A methionine at the very start of the target chain lends its flexible, greasy side chain to a site built mostly from helices, where hydrophobic and charged residues mingle. The target is a BadM/Rrf2 family transcriptional regulator from Candidatus Coatesbacteria, and the binder is a helical miniprotein of 64 residues.

Target sequence: MHVSTRSEYGCRAMLELARNHGRGRLSADEISNRQEIPERYLEQILLSLRRAGFIHSRRGPGGGYTLVRQPEEVNVADVIRTLDGHLAPVACASETAYQACTREDTCGLRWLWQTVRQDLASRLESTTFADLLKRETG

Starting binder: GLEARYRRLMRRARRRPLLGLFLETVYEFFQRELAEAAGDPDRVRRLERAFRHFLDAAEANLDQ

Co-folded model of the target and the binder:
């Protein structure tokens, strides 16, 4: 199984902005510290998210970042596609790694991992950042 | 067992929302398949082996 570092950090950044939604702006330093994201990765991620229209930024005192839309309007799959260019590589990488390790029981295990990959894609499409916040309190 | 290992990995993944979603999705899938495999020991063994390999890969990802 392979989870992109860029997408994982991007989801952490979006999750922190979702948590702060309606409470003003967060600086890059605040996001980096709260979510333990290395600052150089975070700068690139925030740039990509801003260019894609997921977040706004404002300069100066009291500046920082906010979500453009409500947390319940942004799904995880859209963020992954923005940061990685497509959704399939995460699932495909996981499927490929398992096939290399298991060595084959070929047809029985292959359909299993293909089905799990479909479940993962469906879950990512249907999970919003509001949903992720609820999982933290749960 | 595998369930206890899964729970431990989920606790380790608390700050990794994507990995947590992946772990949960795969666990729910295997629980469903194991329930359908009740009474078929060969299918249960194959499913548990596949799930163990998945947990190994998730743990390796957490160790990075």
């Amino acid at each position: 199984m392979h989870v992109s570092t860029r997408s994982e950090y991007g989801c952490r950044a979006m999750l922190e902005l979702a948590r702060n939604h309606g409470r003003g702006r967060l600086s890059a330093d605040e996001i980096s510290n709260r979510q333990e994201i290395p600052e150089r990765y975070l700068e690139q991620i925030l740039l990509s998210l801003r260019r894609a229209g997921f977040i706004h930024s404002r300069r100066g005192p009291g500046g920082g970042y906010t979500l453009v839309r409500q947390p319940e309007e942004v799904n995880v799959a859209d963020v992954i596609r923005t940061l990685d260019g497509h959704l399939a590589p995460v699932a495909c990488a996981s499927e490929t790694a398992y096939q290399a390790c298991t060595r084959e029981d070929t047809c029985g295990l292959r359909w299993l991992w293909q089905t799990v990959r479909q479940d993962l894609a469906s879950r990512l499409e249907s999970t919003t950042f509001a949903d992720l916040l609820k999982r933290e309190t749960g | 067992g595998l369930e206890a290992r899964y729970r431990r990995l989920m606790r380790r993944a608390r700050r990794r929302p994507l990995l947590g979603l992946f772990l949960e999705t795969v666990y729910e899938f295997f629980q469903r398949e194991l329930a359908e495999a009740a009474g078929d020991p060969d299918r249960v063994r194959r499913l548990e082996r596949a799930f163990r390999h998945f947990l190994d890969a998730a743990e390796a990802n957490l160790d990075q």

All structures here are predicted, and every verdict on binding comes from scoring their interfaces, not from measurement. Each mutant is built on and compared with the current lead, the best design so far. Residues belong to the binder unless marked as the target's.

Q: What does Arg16→His/Asn61→Gln, in a loop and helix 3 respectively, do to the starting design?

A: It brings a predicted gain and becomes the current lead. His16 still rests against target Glu8, giving up arginine's salt bridge there but also its likely repulsion from target Arg12. Gln61, longer than asparagine, reaches target His2 and Val3 and hydrogen-bonds to the latter's backbone. Either substitution could be responsible.

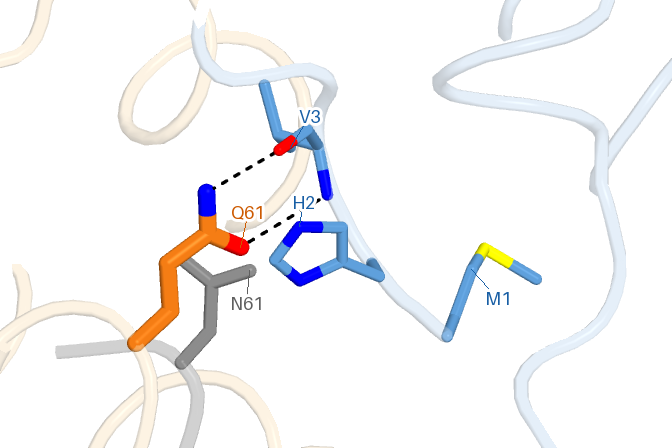
Asn61→Gln, with the old side chain gray, the new one orange, and target Met1, His2 and Val3 blue. These views use one predicted model apiece and draw its polar contacts as dashes; the discussion ignores those that don't recur across predictions.

Q: How does Leu18→Phe/Leu21→Tyr, which puts aromatic rings into helix 2, fare?

A: It ranks far worse. Phe18 keeps leucine's contacts and adds target Val76 and Leu124. Tyr21 hydrogen-bonds to target Thr127 but leaves target Arg123, which also loses its salt bridge to binder Glu24. The rings may be too bulky, though this mutant cannot apportion the blame.

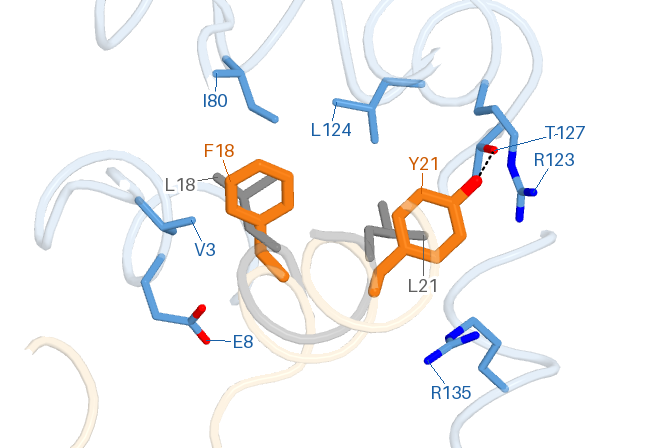
Leu18→Phe/Leu21→Tyr among target Val3, Glu8, Ile80, Arg123, Leu124, Thr127 and Arg135.

Q: What about Leu18→Met/Gln64→Glu?

A: The pair is predicted to diminish binding and is dropped. Met18 fills leucine's pocket, lined by target Val3, Ser7, Glu8, Cys11 and Ile80, and also reaches target Leu124. Position 64, at the binder's tail, only grazes target His2 before and after. These contacts do not explain the loss.

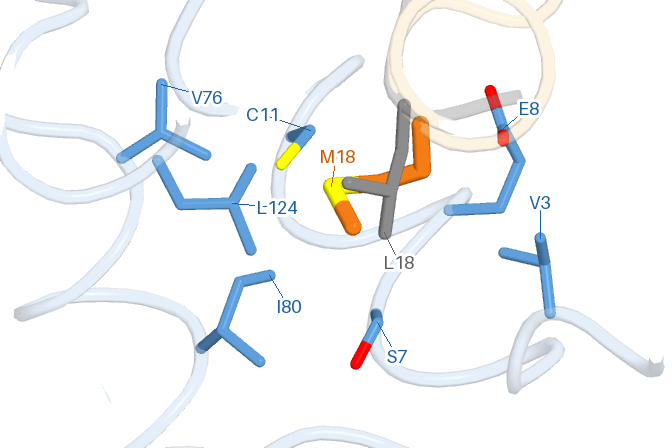
Leu18→Met amid target Val3, Ser7, Glu8, Cys11, Val76, Ile80 and Leu124.

Q: Where does Phe22→Met/Ala50→Tyr rank?

A: About level with the current lead, which stays. In helix 2, Met22 keeps target Met1, Val3 and Leu120 while trading target Val90 for Pro89. From helix 3, Tyr50 reaches target Leu109 and Leu112, but binder Leu21 slips off target Val76 and Leu132. The changes may cancel out.

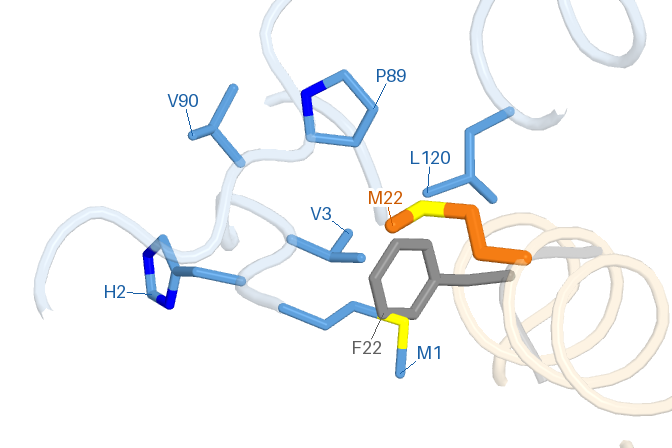
Phe22→Met beside target Met1, His2, Val3, Pro89, Val90 and Leu120.

Q: What follows from Phe30→Asp/Ala57→Gln?

A: Predicted binding hardly moves, and neither substitution is kept. Position 30 has no lasting target contact in either form, which may be why it tolerates a charge. Gln57, in helix 3, gains a hydrogen bond to the backbone of target Met1, while binder Gln61 loses touch with target His2.

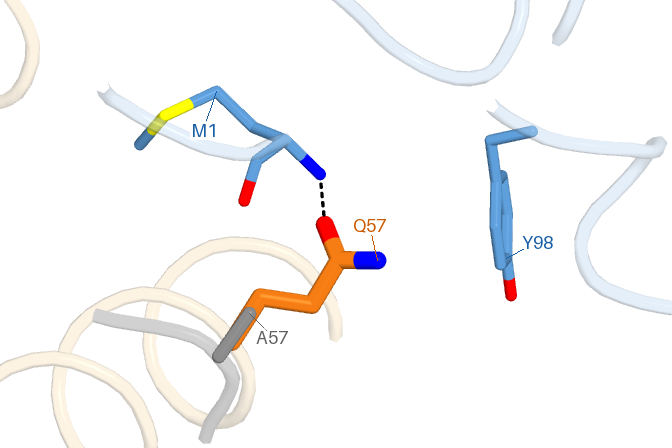
Ala57→Gln with target Met1 and Tyr98.

Q: How does the design respond to Ala50→Gly in helix 3?

A: The score is essentially unchanged, so alanine stays. Alanine only brushes target Trp113, and glycine only brushes target Leu109 and Leu112, so there seems little to lose. Elsewhere, binder Val26 meets target Val116, and binder His16 parts from target Glu8.

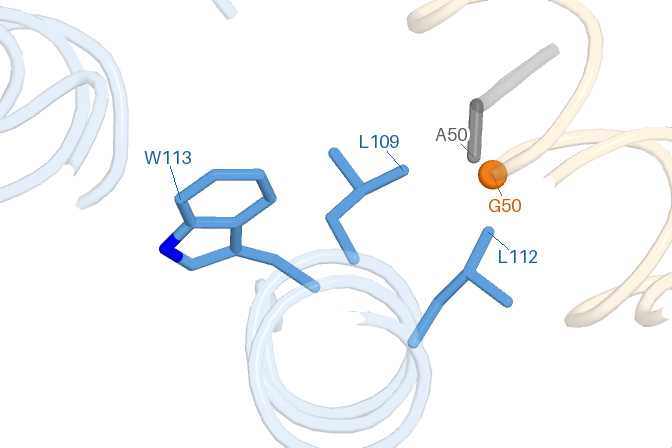
Ala50→Gly near target Leu109, Leu112 and Trp113.

Q: What does Leu21→Tyr do by itself?

A: It causes a large predicted loss. Tyrosine again exchanges target Val76 and Arg123 for target Leu124 and a hydrogen bond to target Thr127. Binder Thr25 now touches target Arg123, but binder Glu24 loses its salt bridge to that arginine. This substitution needs no help from Phe18 to do harm, perhaps because its ring disturbs the arginine more than a hydrogen bond can repay.

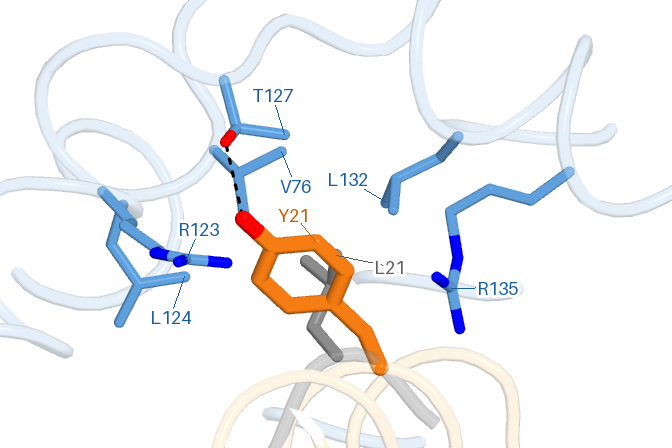
Leu21→Tyr among target Val76, Arg123, Leu124, Thr127, Leu132 and Arg135.

Q: And Leu19→Trp, early in helix 2?

A: It is inferior by the score. Both side chains lie against target Val3, but the tryptophan mutant lacks the backbone hydrogen bond from position 19 to target Glu8. The large ring may shift the start of the helix, and a new hydrogen bond between binder Gln61 and target His2 apparently fails to compensate.

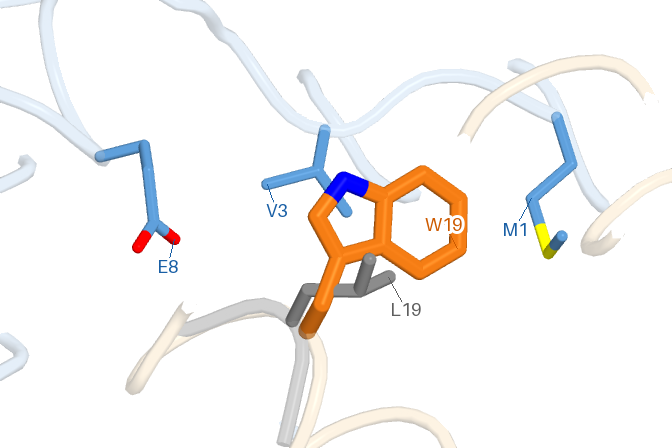
Leu19→Trp next to target Met1, Val3 and Glu8.

Q: How does Arg32→Lys/Phe54→Leu compare?

A: It ranks about the same and is not adopted. Lys32, in helix 2, keeps the positive charge but loses arginine's salt bridge to target Asp119. Leu54, in helix 3, settles against target Trp113, which phenylalanine only skims, while binder Leu21 loses target Val76 and Leu132.

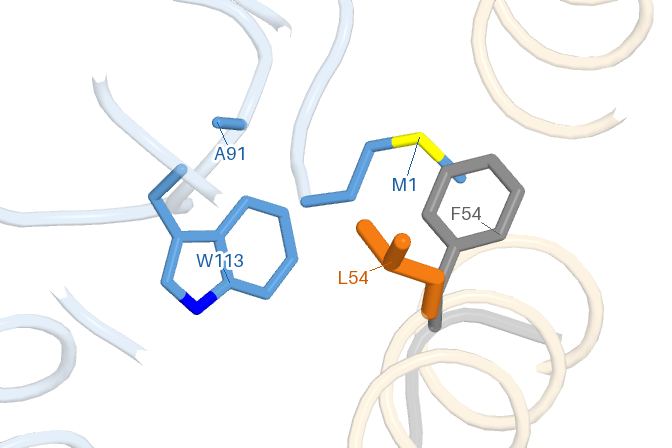
Phe54→Leu with target Met1, Ala91 and Trp113.

Q: What is the effect of Gly20→Ser in helix 2?

A: There is no clear predicted change, and glycine remains. Glycine makes no consistent target contact and serine scarcely reaches target Arg135, suggesting a position at the fringe of the interface.

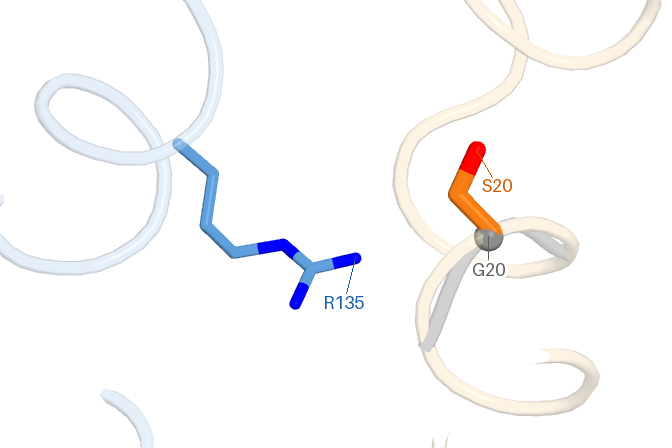
Gly20→Ser near target Arg135.

Q: How does Glu28→Ile/Gln61→Met, with hydrophobic side chains replacing polar ones, turn out?

A: The result is a predicted loss. Ile28, in helix 2, cannot make glutamate's salt bridge to target Arg123. Met61 lies along target Met1, His2 and Val3 but lacks the amide that hydrogen-bonds to the target backbone. Either missing polar interaction could account for the decline.

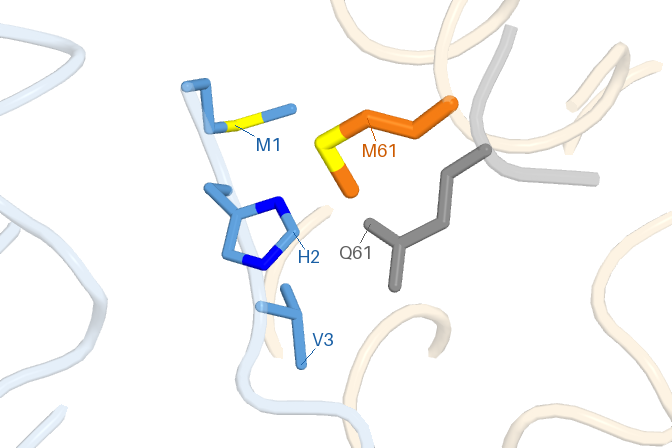
Gln61→Met alongside target Met1, His2 and Val3.

Q: What happens with Gln64→Met at the tail?

A: The ranking holds steady, and glutamine is retained. Its faint contact with target His2 disappears, and methionine finds no regular partner. A loose chain end probably offers little packing.

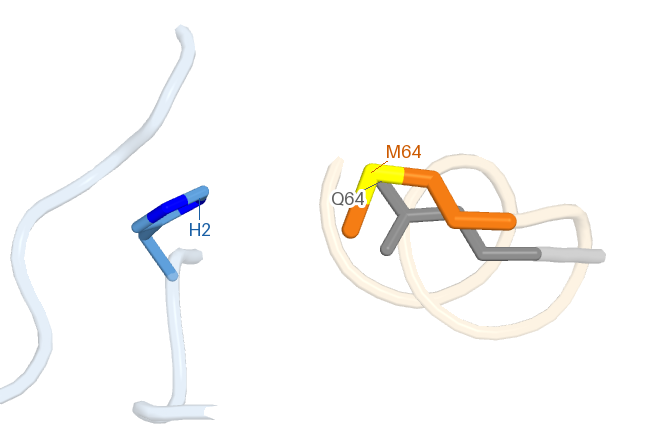
Gln64→Met with target His2.

Q: What comes of Arg46→Gly/Phe54→Leu, both in helix 3?

A: The mutant is roughly equal by the score, so the current lead stands. Position 46 has no stable target contact either way. Leu54 again sits more closely against target Trp113 than phenylalanine does, and again no predicted benefit appears.

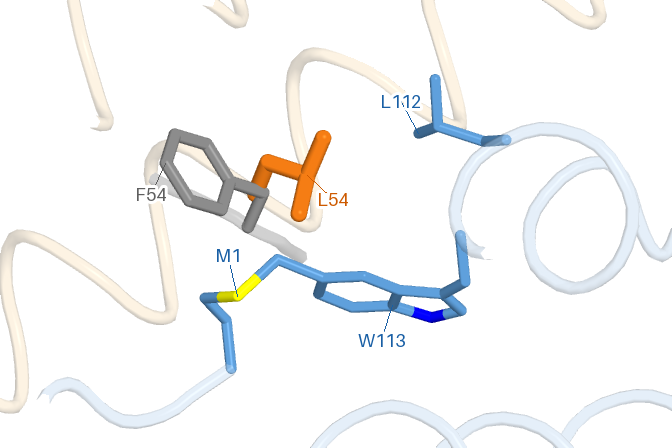
Phe54→Leu beside target Met1, Leu112 and Trp113.

Q: How does Phe29→Val in helix 2 perform?

A: It is predicted to boost binding and takes over as the current lead. Valine keeps target Thr115 and Val116 and exchanges target Leu112 for Asp119, while binder Val26 comes against target Val116. Since this is the only substitution, it earns the credit. The smaller side chain plausibly lets the binder and target helices fit together more snugly.

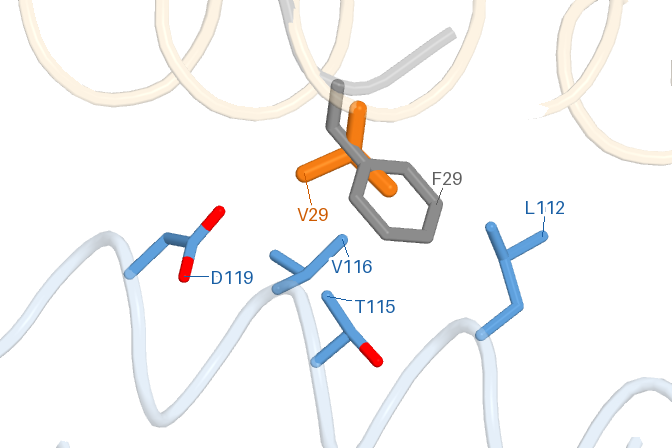
Phe29→Val facing target Leu112, Thr115, Val116 and Asp119.

Q: With Val29 in place, what does Leu18→Met/Glu33→Asn do?

A: Predicted binding stays about the same, and the pair is set aside. Met18 again adds target Leu124. Asn33, late in helix 2, keeps glutamate's contact with target Trp111 and adds target Leu112. Methionine at 18 therefore does not always accompany a loss, though both its partner substitution and the background differ this time.

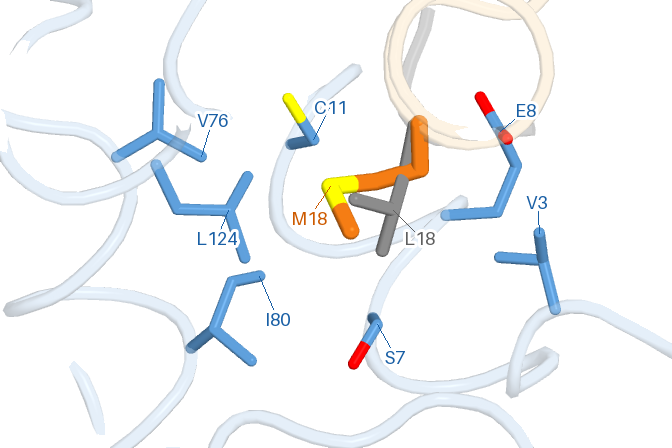
Leu18→Met surrounded by target Val3, Ser7, Glu8, Cys11, Val76, Ile80 and Leu124.

Q: Where does His16→Arg/Glu33→Asp land?

A: It ranks worse. In the current lead, His16 hydrogen-bonds to target Arg12, and arginine replaces that bond with a close approach of like charges. Asp33, shorter than glutamate, hardly reaches target Trp111, and binder Leu47 loses target Leu112. Repulsion at position 16 would fit the first mutant too, but neither comparison isolates it.

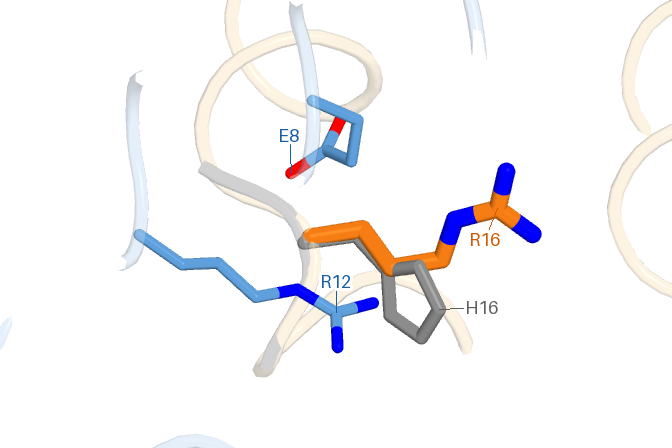
His16→Arg with target Glu8 and Arg12.

Q: What is the verdict on Phe22→Leu/Glu33→Phe?

A: It is superior by the score and becomes the current lead. Leu22 keeps target Met1, Val3 and Val90, adding target His2 and releasing target Leu120. Where glutamate meets only target Trp111, Phe33 also covers target Leu112 and Thr115, a largely nonpolar patch that probably suits a ring better than a charge. Binder Pro17 gains target Cys11, and binder Val29 gains target Leu112. The two substitutions' contributions cannot be separated.

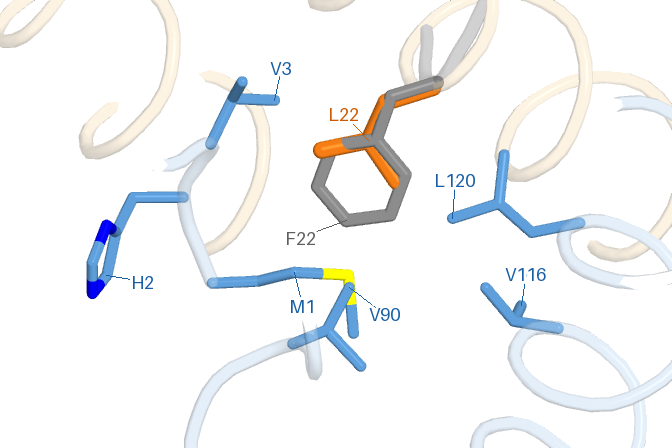
Phe22→Leu among target Met1, His2, Val3, Val90, Val116 and Leu120.

Q: How does Leu21→Ile/Phe30→Tyr, both in helix 2, measure up?

A: It is close to a tie and is not carried forward. Unlike tyrosine at 21, isoleucine stays against target Arg123 while adding target Leu124. Either ring at 30 only grazes target Leu112. Binder Arg15 loses its salt bridge to target Glu36, with no evident net cost.

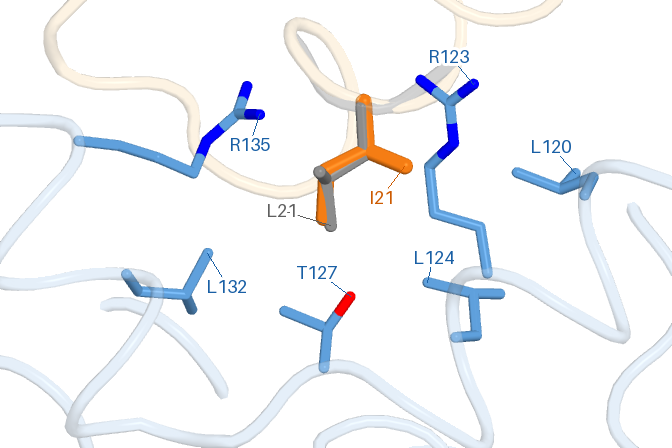
Leu21→Ile beside target Leu120, Arg123, Leu124, Thr127, Leu132 and Arg135.

The best design overall carries Arg16→His/Phe22→Leu/Phe29→Val/Glu33→Phe/Asn61→Gln. It ranks far better than the start, and its interface is predicted with confidence.

Final binder: GLEARYRRLMRRARRHPLLGLLLETVYEVFQRFLAEAAGDPDRVRRLERAFRHFLDAAEAQLDQ

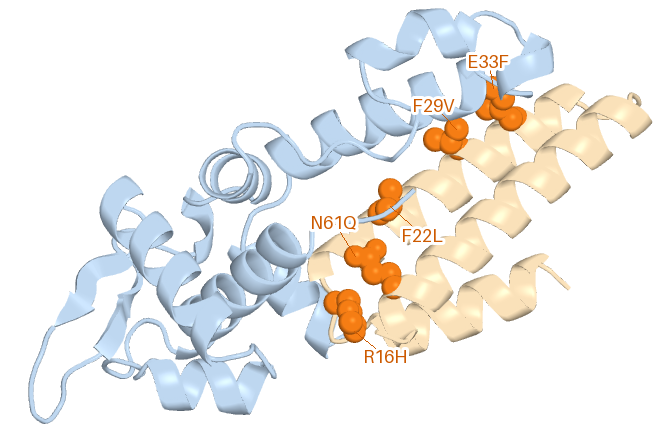
The whole final complex, with the target pale blue, the binder pale orange and side chains that differ from the start as orange spheres.

Against this target, the predictions favor an interface carried by helix 2, with modestly sized, mostly hydrophobic side chains along its face. Pro17 and Leu18 occupy the region around target Cys11, Leu22 covers target Met1, Val3 and Val90, and binder Thr25, Val26 and Val29 gather around target Val116. Valine is preferred to phenylalanine at 29. An aromatic ring fits at 33, against target Trp111 and Leu112, although its predicted gain is shared with Leu22. From helix 3, Phe54 meets target Met1 and Trp113, and leucine appears tolerable in its place.

Around that face, the favored design matches polar groups to partners. His16 hydrogen-bonds to target Arg12, and binder Gln61 to the backbone of target Val3, while the acidic binder residues Glu24 and Glu28 pair with target Arg123. The salt bridges made by binder Arg15 and Arg32 seem more dispensable, and the substitutions tried at 20, 30, 46, 50 and 57 occur in mutants that rank about level.

The predictions argue most strongly against tyrosine at 21, and also against tryptophan at 19. With less certainty, because the evidence comes from paired substitutions, they discourage arginine at 16, aspartate at 33 and hydrophobic replacements at 28 and 61. Here, a larger side chain that touches new target residues is no assurance of a predicted gain, particularly when an existing salt bridge or backbone hydrogen bond is lost along the way.